# Mutating a minibinder against cerato-platanin

The target is cerato-platanin from Teratosphaeria.

Target sequence: MKTSIATTLLAAASYAAATRVSYDTVYSDKSLSLTRTPCSYGSNGLMTKYGWKNVGEIPTKYVGGSSDVAAWNSDKCGQCYQVDYNGKTIHMLAIDYAGNGLNIAKGGLDELTNGNAYYIGVIDATVTKVDLGSCLTGSSKREATFKA

Starting binder: MEFNFLDIKIKYKVKDGTLKIKVKFKDENGKEREMPANINLKEGEAELDETLKHFFEYIWEKYRKGNKKEKKKYKKARKKFIKEFKKYVKKEQ

Predicted structure:
């Protein structure tokens, strides 16, 4: 059954600009300290808001960088992105800057490409900003949503 | 506004309670870099000092290396900027 709720609004955005999505293995490193990102401290920093110190403490499947995170302490720190590619969907939580589009954990691009992130390198995907809860897992999802 | 100290150049302005700052510097390979930050001034003076400290430490750790003397000069530039910026904010009130 075709979900047509957004059909009329998507007529002008039915070809919503494809966003480049690449990967970097640094975002698979659970020990990556958030102090090495522009999303660490400050009022928008994820260490400040949630007490997360490194990637492993973030209750999310995939992290990465976004070109929307254009400054240290950007208000786009912690933005959750839904990434759709060839009928597959993942979510990526932004912790870092990226030069063009999204630069995500390898596992996320692998999931979108049937394990071919290394060979493909970069895709053009439909990327949608969604609420933080879409990136968070379990009881942490409920807690973070309540605080926001 | 501009602040210059040694090889550190900082452009900044305050708009709608936000400090918009750009630090221009040379990275560890000699390449010129520019790092912007948007800092909310409504969180008080003590929070501002600590926030600016973390921002400058981020730049140092990610893009700059050097011996103890170079880091000391960098910290001095940060402290001088904070002092000058606080005068700027106070004058604007």
């Amino acid at each position: 059954m075709k979900t047509s709720i957004a059909t009329t609004l998507l007529a002008a955005a039915s070809y919503a600009a494809a966003t480049r999505v690449s990967y970097d293995t640094v975002y698979s490193d659970k020990s990556l300290s958030l102090t090495r990102t522009p999303c660490s401290y400050g009022s928008n920093g994820l260490m400040t808001k949630y007490g997360w110190k490194n990637v492993g403490e973030i209750p999310t499947k995939y992290v990465g960088g976004s070109s929307d995170v254009a400054a240290w302490n950007s208000d786009k720190c912690g933005q959750c992105y839904q990434v759709d590619y060839n009928g597959k969907t993942i979510h990526m939580l932004a912790i870092d800057y990226a030069g063009n589009g999204l630069n995500i954990a390898k596992g996320g691009l692998d999931e979108l490409t049937n394990g071919n992130a290394y060979y493909i390198g970069v895709i053009d995907a439909t990327v949608t900003k969604v609420d933080l809860g879409s990136c968070l897992t379990g009881s942490s999802k409920r807690e973070a949503t309540f605080k926001a | 506004m501009e602040f210059n100290f040694l090889d550190i150049k900082i452009k900044y302005k305050v708009k709608d309670g936000t400090l918009k700052i750009k630090v221009k510097f040379k990275d560890e390979n000699g390449k010129e870099r520019e790092m912007p930050a948007n800092i909310n001034l409504k969180e008080g003076e003590a929070e501002l000092d600590e926030t600016l400290k973390h921002f400058f430490e981020y730049i140092w750790e990610k893009y700059r290396k050097g011996n103890k003397k170079e880091k000391k000069k960098y910290k001095k530039a940060r402290k001088k900027f904070i002092k000058e910026f606080k005068k700027y904010v106070k004058k604007e009130q």

None of these binders has been made or assayed, so all structures and effects on binding are predictions.

1. What do Thr51Asp and Glu61Asp do in the binder's first helix? They are expected to reduce affinity sharply, so the starting design remains the incumbent. Thr51 rests against target Trp72, while Glu61 has no lasting contact. The variant puts a charge beside that ring and has no reliable placement on the target, but neither mutation can be blamed alone.

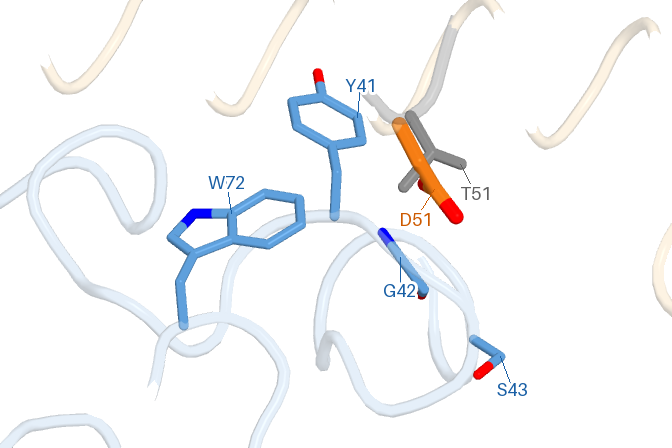
Thr51Asp overlaid on the earlier pose near target Tyr41 and Trp72, with the old side chain gray, the new one orange and target residues blue. Only one of the repeated predictions is pictured each time, with dashes for its possible hydrogen bonds; the text follows the consensus of the predictions, so the two can differ.

2. What if Ala37Gly, in the fourth strand, joins Thr51Asp and Glu61Asp? The variant ranks far lower than the incumbent. Glycine removes the methyl group from a residue touching target Trp72, and the binding mode is again uncertain. The other two mutations already do this without it.

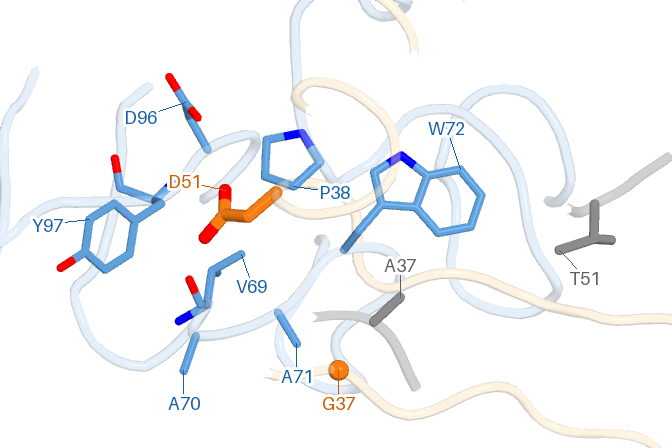
Thr51Asp and Ala37Gly on the earlier pose, with target Ala71 and Trp72.

3. How does Tyr58Phe, in the first helix, fare with Arg64Glu and Glu92Leu? The set is disfavored by the calculation. Tyr58 lies against target Arg36, Thr37, Pro38 and Trp72. The binder shifts, and Phe58 trades Arg36 for target Tyr97. Positions 64 and 92 make no lasting contact, and the cause of the shift is unresolved.

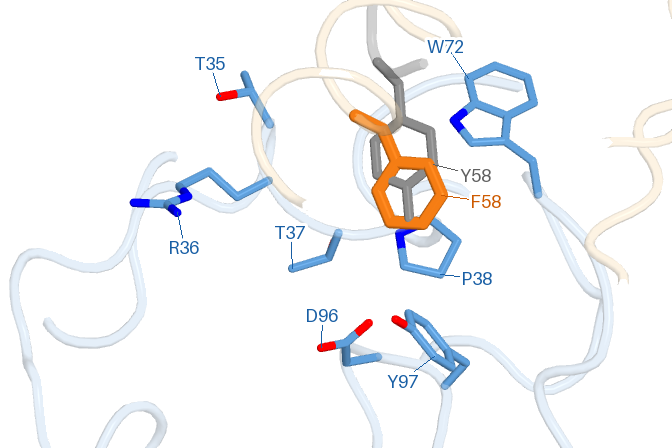
Tyr58Phe among target Arg36, Thr37, Pro38, Trp72 and Tyr97.

4. What follows from Glu34Ile and Ala37Gly in the fourth strand, plus Glu61Asp? Predicted affinity falls steeply, and no dependable complex emerges. Of the original residues, only Ala37 touches the target, at Trp72. Glycine may weaken that contact and loosen the strand.

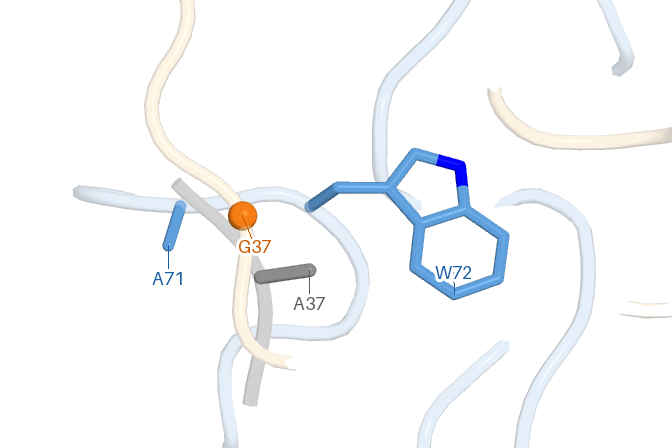
Ala37Gly beside target Ala71 and Trp72.

5. Where do Glu43Leu, Phe55His and Lys62Val place the design? It ranks far lower, without a trustworthy pose. In the incumbent, loop residue Glu43 meets target Ser43, while on the helix Phe55 meets target Trp72 and Lys62 grazes target Arg36. Histidine, smaller and more polar than phenylalanine, may cover the tryptophan less well.

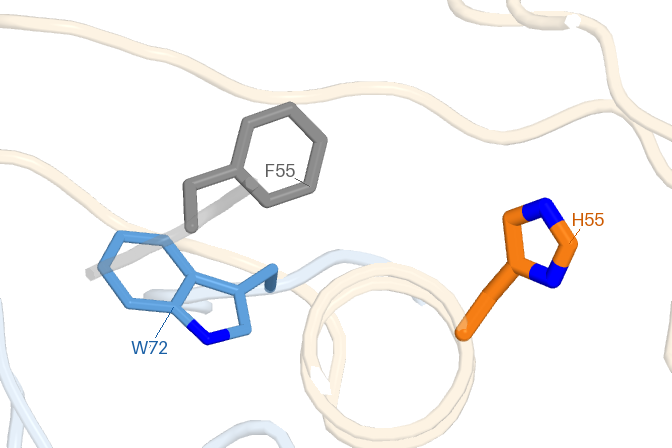
Phe55His on the earlier pose, beside target Trp72.

6. What happens when Phe55His is paired with Asn40Tyr? The calculation strongly disfavors the pair and cannot place it securely. Strand residue Asn40 originally only brushes target Ser43 and Asn73. Suspicion therefore falls again on the loss of Phe55, though a bulky Tyr40 could also interfere.

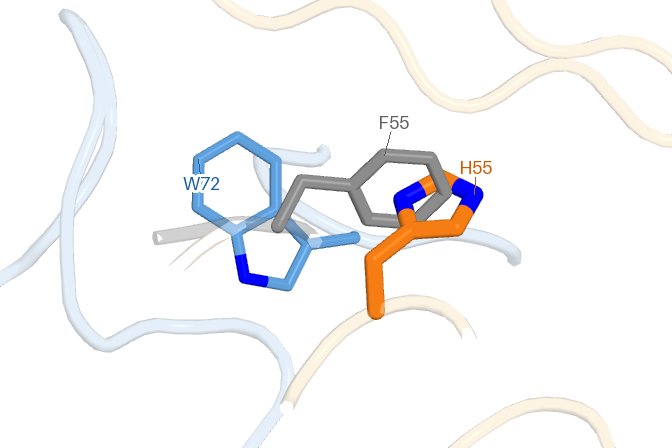
Phe55His with target Trp72.

7. How do Thr18Ile, Tyr58Phe and Glu61Asp act together? They are expected to enhance affinity, and this design becomes the incumbent. Phe58 retains the contacts with target Arg36, Thr37, Pro38 and Trp72, so the tyrosine hydroxyl appears dispensable. Asp61 brings its negative charge just within reach of target Arg36, while position 18, in the third strand, stays off the interface. Both helix mutations appeared in losing rounds, so their company evidently matters.

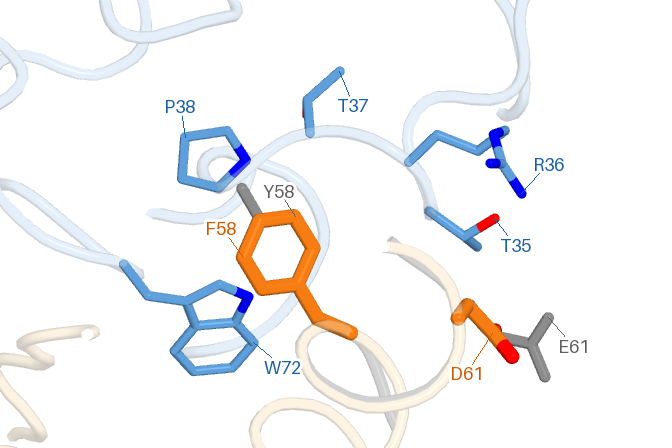
Tyr58Phe and Glu61Asp with target Arg36, Thr37, Pro38 and Trp72.

8. What is the effect of Ala37Pro, Phe55Trp and Phe58Arg? A large loss of affinity is predicted, with no settled binding mode. All three original residues touch target Trp72. Proline may distort the strand, tryptophan may crowd the site, and arginine replaces a nonpolar ring with a flexible, charged chain.

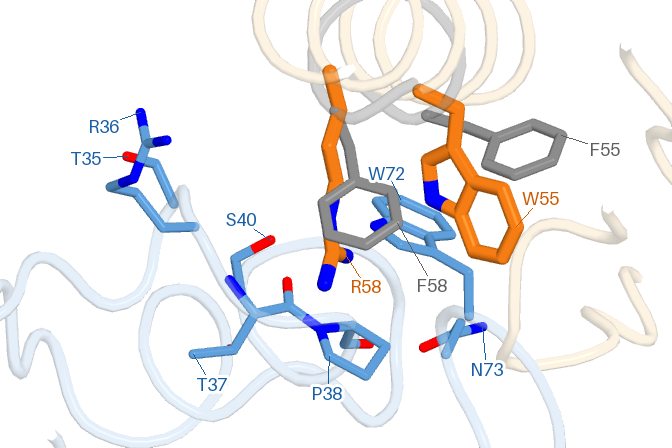
Phe58Arg and Phe55Trp on the earlier pose, near target Arg36, Pro38 and Trp72.

9. What about Glu43Arg, His54Phe and Phe58Trp? This variant ranks far lower. His54 originally lies against target Tyr41 and Trp72. In a shifted pose, Phe54 takes over the patch held by Phe58, and Trp58 reaches target Asp96 and Tyr97. Binder Asn38 loses its hydrogen bonds to target Trp72 and Asn73, a loss the new contacts apparently cannot repay.

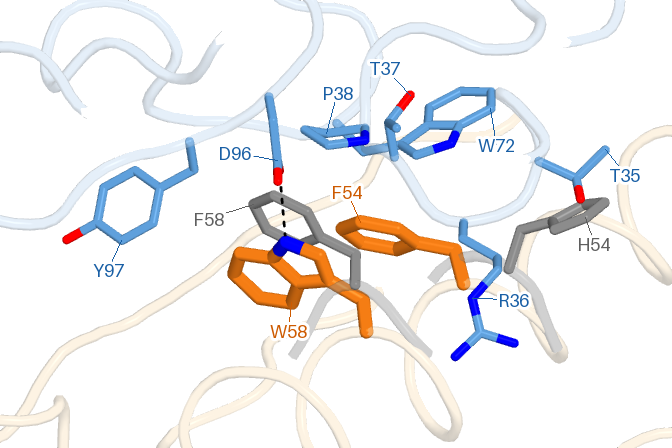
Phe58Trp and His54Phe near target Trp72, Asp96 and Tyr97, with the old binder laid onto the new pose.

10. How does the design respond to Pro36Trp in the fourth strand and Glu43Leu? The pair is expected to reduce affinity. Trp36 preserves proline's contact with target Ala71 and its backbone hydrogen bond with target Trp72. Leu43, like the glutamate, only skims target Ser43. These contacts do not explain the decline.

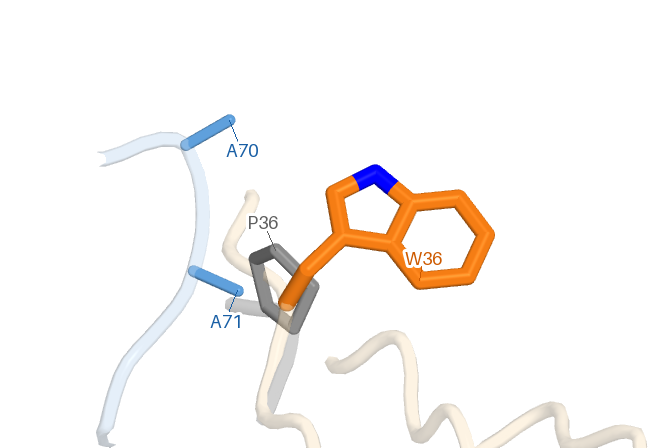
Pro36Trp beside target Ala70 and Ala71.

11. What comes of Thr51Asp with Phe85Ala, in the second helix? The pair ranks higher and is carried forward. Asp51 touches target Trp72 as threonine did, and position 85 has no lasting target contact either way, so the source of the gain is unclear. The incumbent now holds both mutations from round 1, showing that they are tolerated in this background.

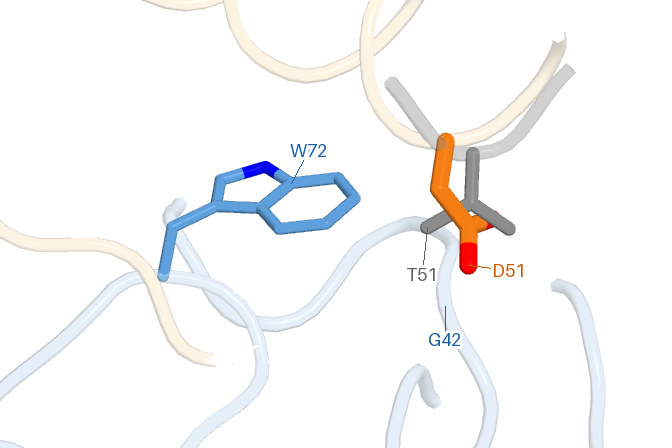
Thr51Asp near target Gly42 and Trp72.

12. Suppose Glu43Gln accompanies the reversion Phe58Tyr: what then? The result is strongly disfavored by the calculation, and its placement is unreliable. The mutations alter a faint contact with target Ser43 and return a hydroxyl to the ring beside target Pro38. Since the starting design accommodated Tyr58, a simple clash is a doubtful explanation.

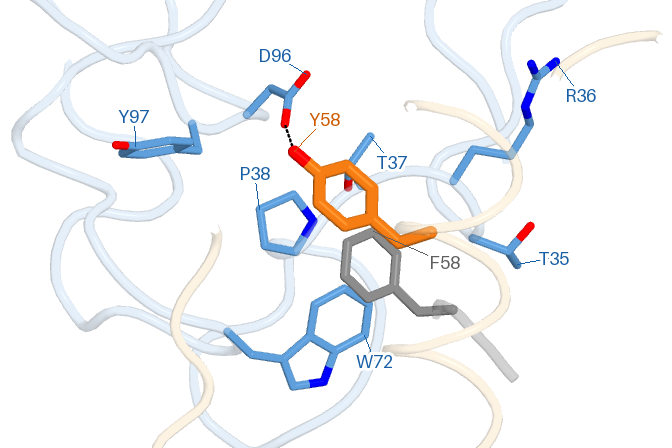
Phe58Tyr among target Arg36, Thr37, Pro38 and Trp72.

13. How do the strand mutations Asn4Ser, Arg33Lys and Ala37Gly fare? They rank far lower and yield no convincing complex. Only Ala37 has a steady partner in the incumbent, target Trp72. As in round 4, this suggests a role for its methyl group or its stiffer backbone.

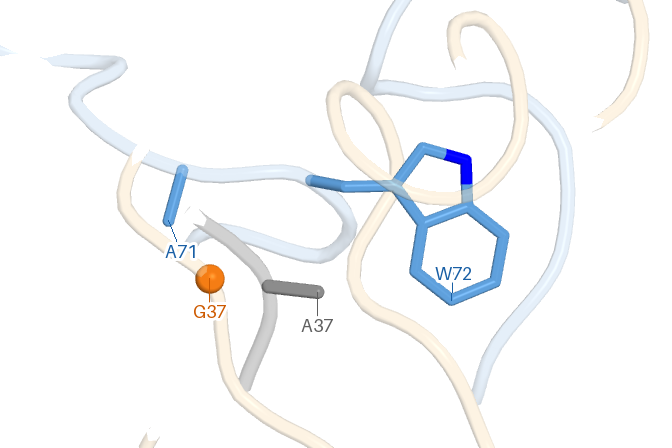
Ala37Gly on the earlier pose, with target Ala71 and Trp72.

14. What do Phe55Leu and Phe58Tyr do together? They are expected to reduce affinity greatly. Leu55 still meets target Trp72, and Tyr58 keeps all the partners of Phe58, so the contacts alone give no reason. Leucine may fit the tryptophan less well than a flat phenyl ring does.

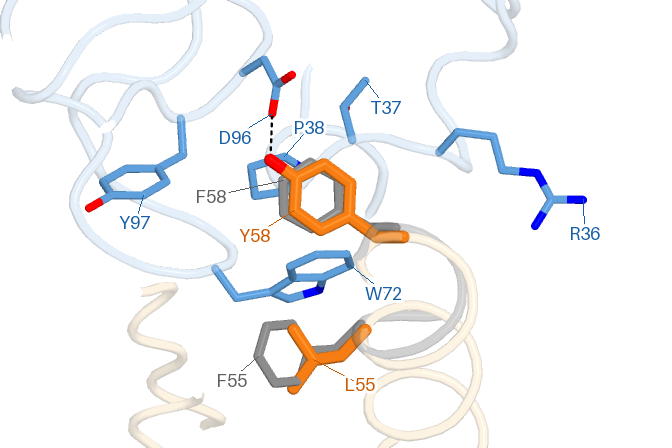
Phe58Tyr and Phe55Leu near target Pro38 and Trp72, with the old binder laid onto the new pose.

15. Where does a design with Pro36Leu and Asp51Leu land? It ranks about level with the incumbent, which stays. Leu36 keeps the contact with target Ala71 and the backbone bond to target Trp72, an interaction that needs no particular side chain. Position 51 moves from target Trp72 to Gly42, Phe58 gains target Tyr97, and Asp61 loses a backbone hydrogen bond to target Arg36. These changes may roughly cancel.

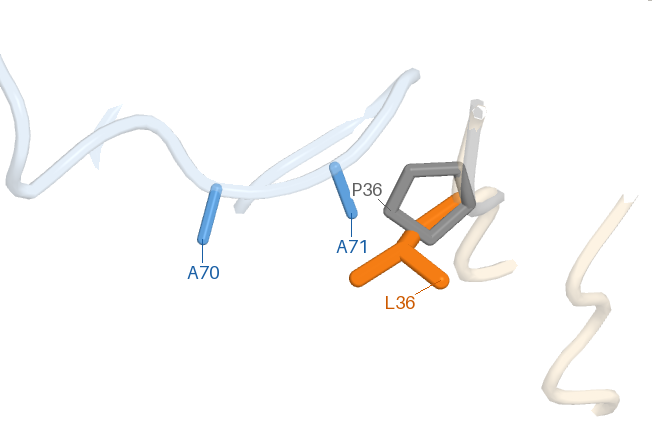
Pro36Leu beside target Ala70 and Ala71.

16. What results from Asn38Tyr, Asp51Arg and Asp61Thr? Predicted affinity drops sharply, and the pose is unresolved. In the incumbent, the Asn38 backbone bonds to target Trp72 and Asn73, Asp51 touches Trp72, and Asp61 bonds to target Arg36. Tyrosine could disturb the strand pairing, and the more positive helix may suit that arginine poorly.

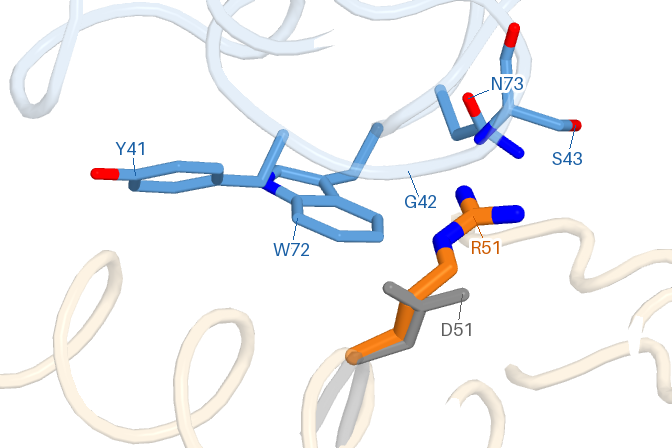
Asp51Arg on the earlier pose, near target Tyr41, Gly42 and Trp72.

17. How do Glu43Pro, Phe55Met and Phe58His compare with the incumbent? They rank lower. Met55 still touches target Trp72, and His58 keeps the ring's contacts while adding hydrogen bonds to the backbone of target Thr35 and Thr37. However, Pro43 leaves target Ser43 and Asp51 leaves target Trp72. The new bonds may not offset poorer packing and the cost of burying a polar ring.

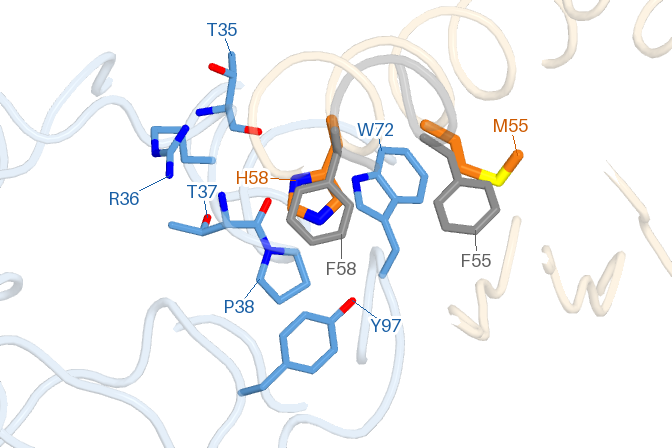
Phe58His and Phe55Met with target Thr35, Thr37 and Trp72.

18. What do the loop mutations Leu41Ala, Tyr63Met and Gly66Glu bring? They are expected to enhance affinity and are kept. None of the new residues holds a target contact, and Tyr63's hydrogen bond to target Tyr97 disappears. Elsewhere, Ile39 now meets target Trp72, Asp61 exchanges its backbone hydrogen bond for a salt bridge with target Arg36, and Lys62 bonds to that arginine's backbone. The loops may act indirectly, letting the strand and helix settle against the target.

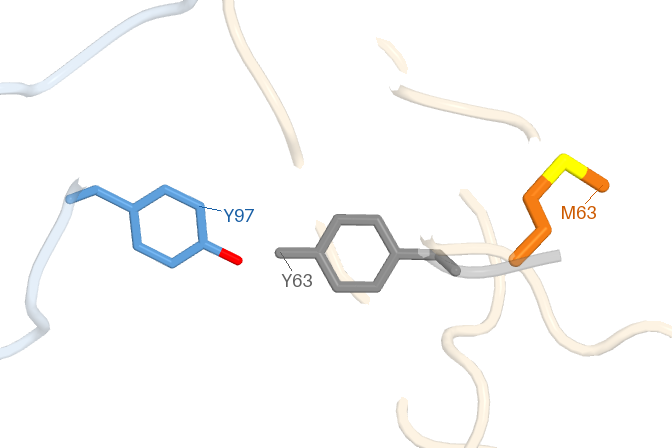
Tyr63Met beside target Tyr97.

The best design overall comes from round 18 and ranks far higher than the start. It carries Thr18Ile, Leu41Ala, Thr51Asp, Tyr58Phe, Glu61Asp, Tyr63Met, Gly66Glu and Phe85Ala.

Final binder: MEFNFLDIKIKYKVKDGILKIKVKFKDENGKEREMPANINAKEGEAELDEDLKHFFEFIWDKMRKENKKEKKKYKKARKKFIKEAKKYVKKEQ

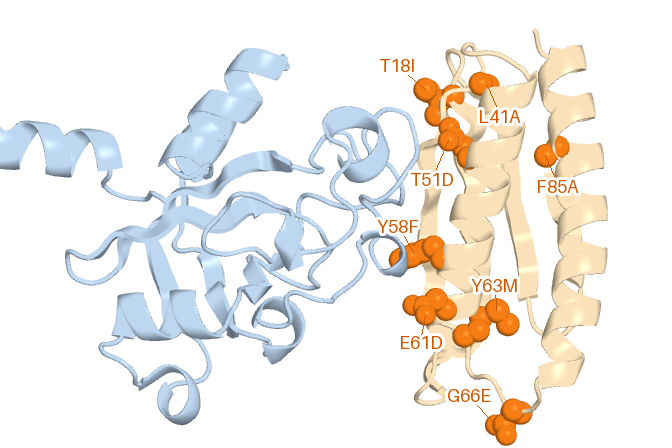
The final complex, with the target pale blue, the binder pale orange and side chains that differ from the start as orange spheres.

The predictions favor a binder that encloses target Trp72 between a strand and a helix. On the strand, Pro36 and Asn38 supply backbone hydrogen bonds, while small Ala37 and nonpolar Ile39 supply packing. On the helix, the favored arrangement has His54 against target Tyr41 and Trp72, and phenyl rings at 55 and 58, the latter also covering target Arg36, Thr37 and Pro38. An acidic residue at binder position 61 complements target Arg36. Position 51 is more permissive, accepting threonine, aspartate or leucine in suitable backgrounds.

The predictions disfavor designs with glycine or proline at binder position 37, disrupted pairing at 38, replacements for Phe55, or larger, charged or more polar replacements for Phe58. Because every round combines mutations, these preferences are inferred from patterns across designs, and each may depend on the surrounding sequence.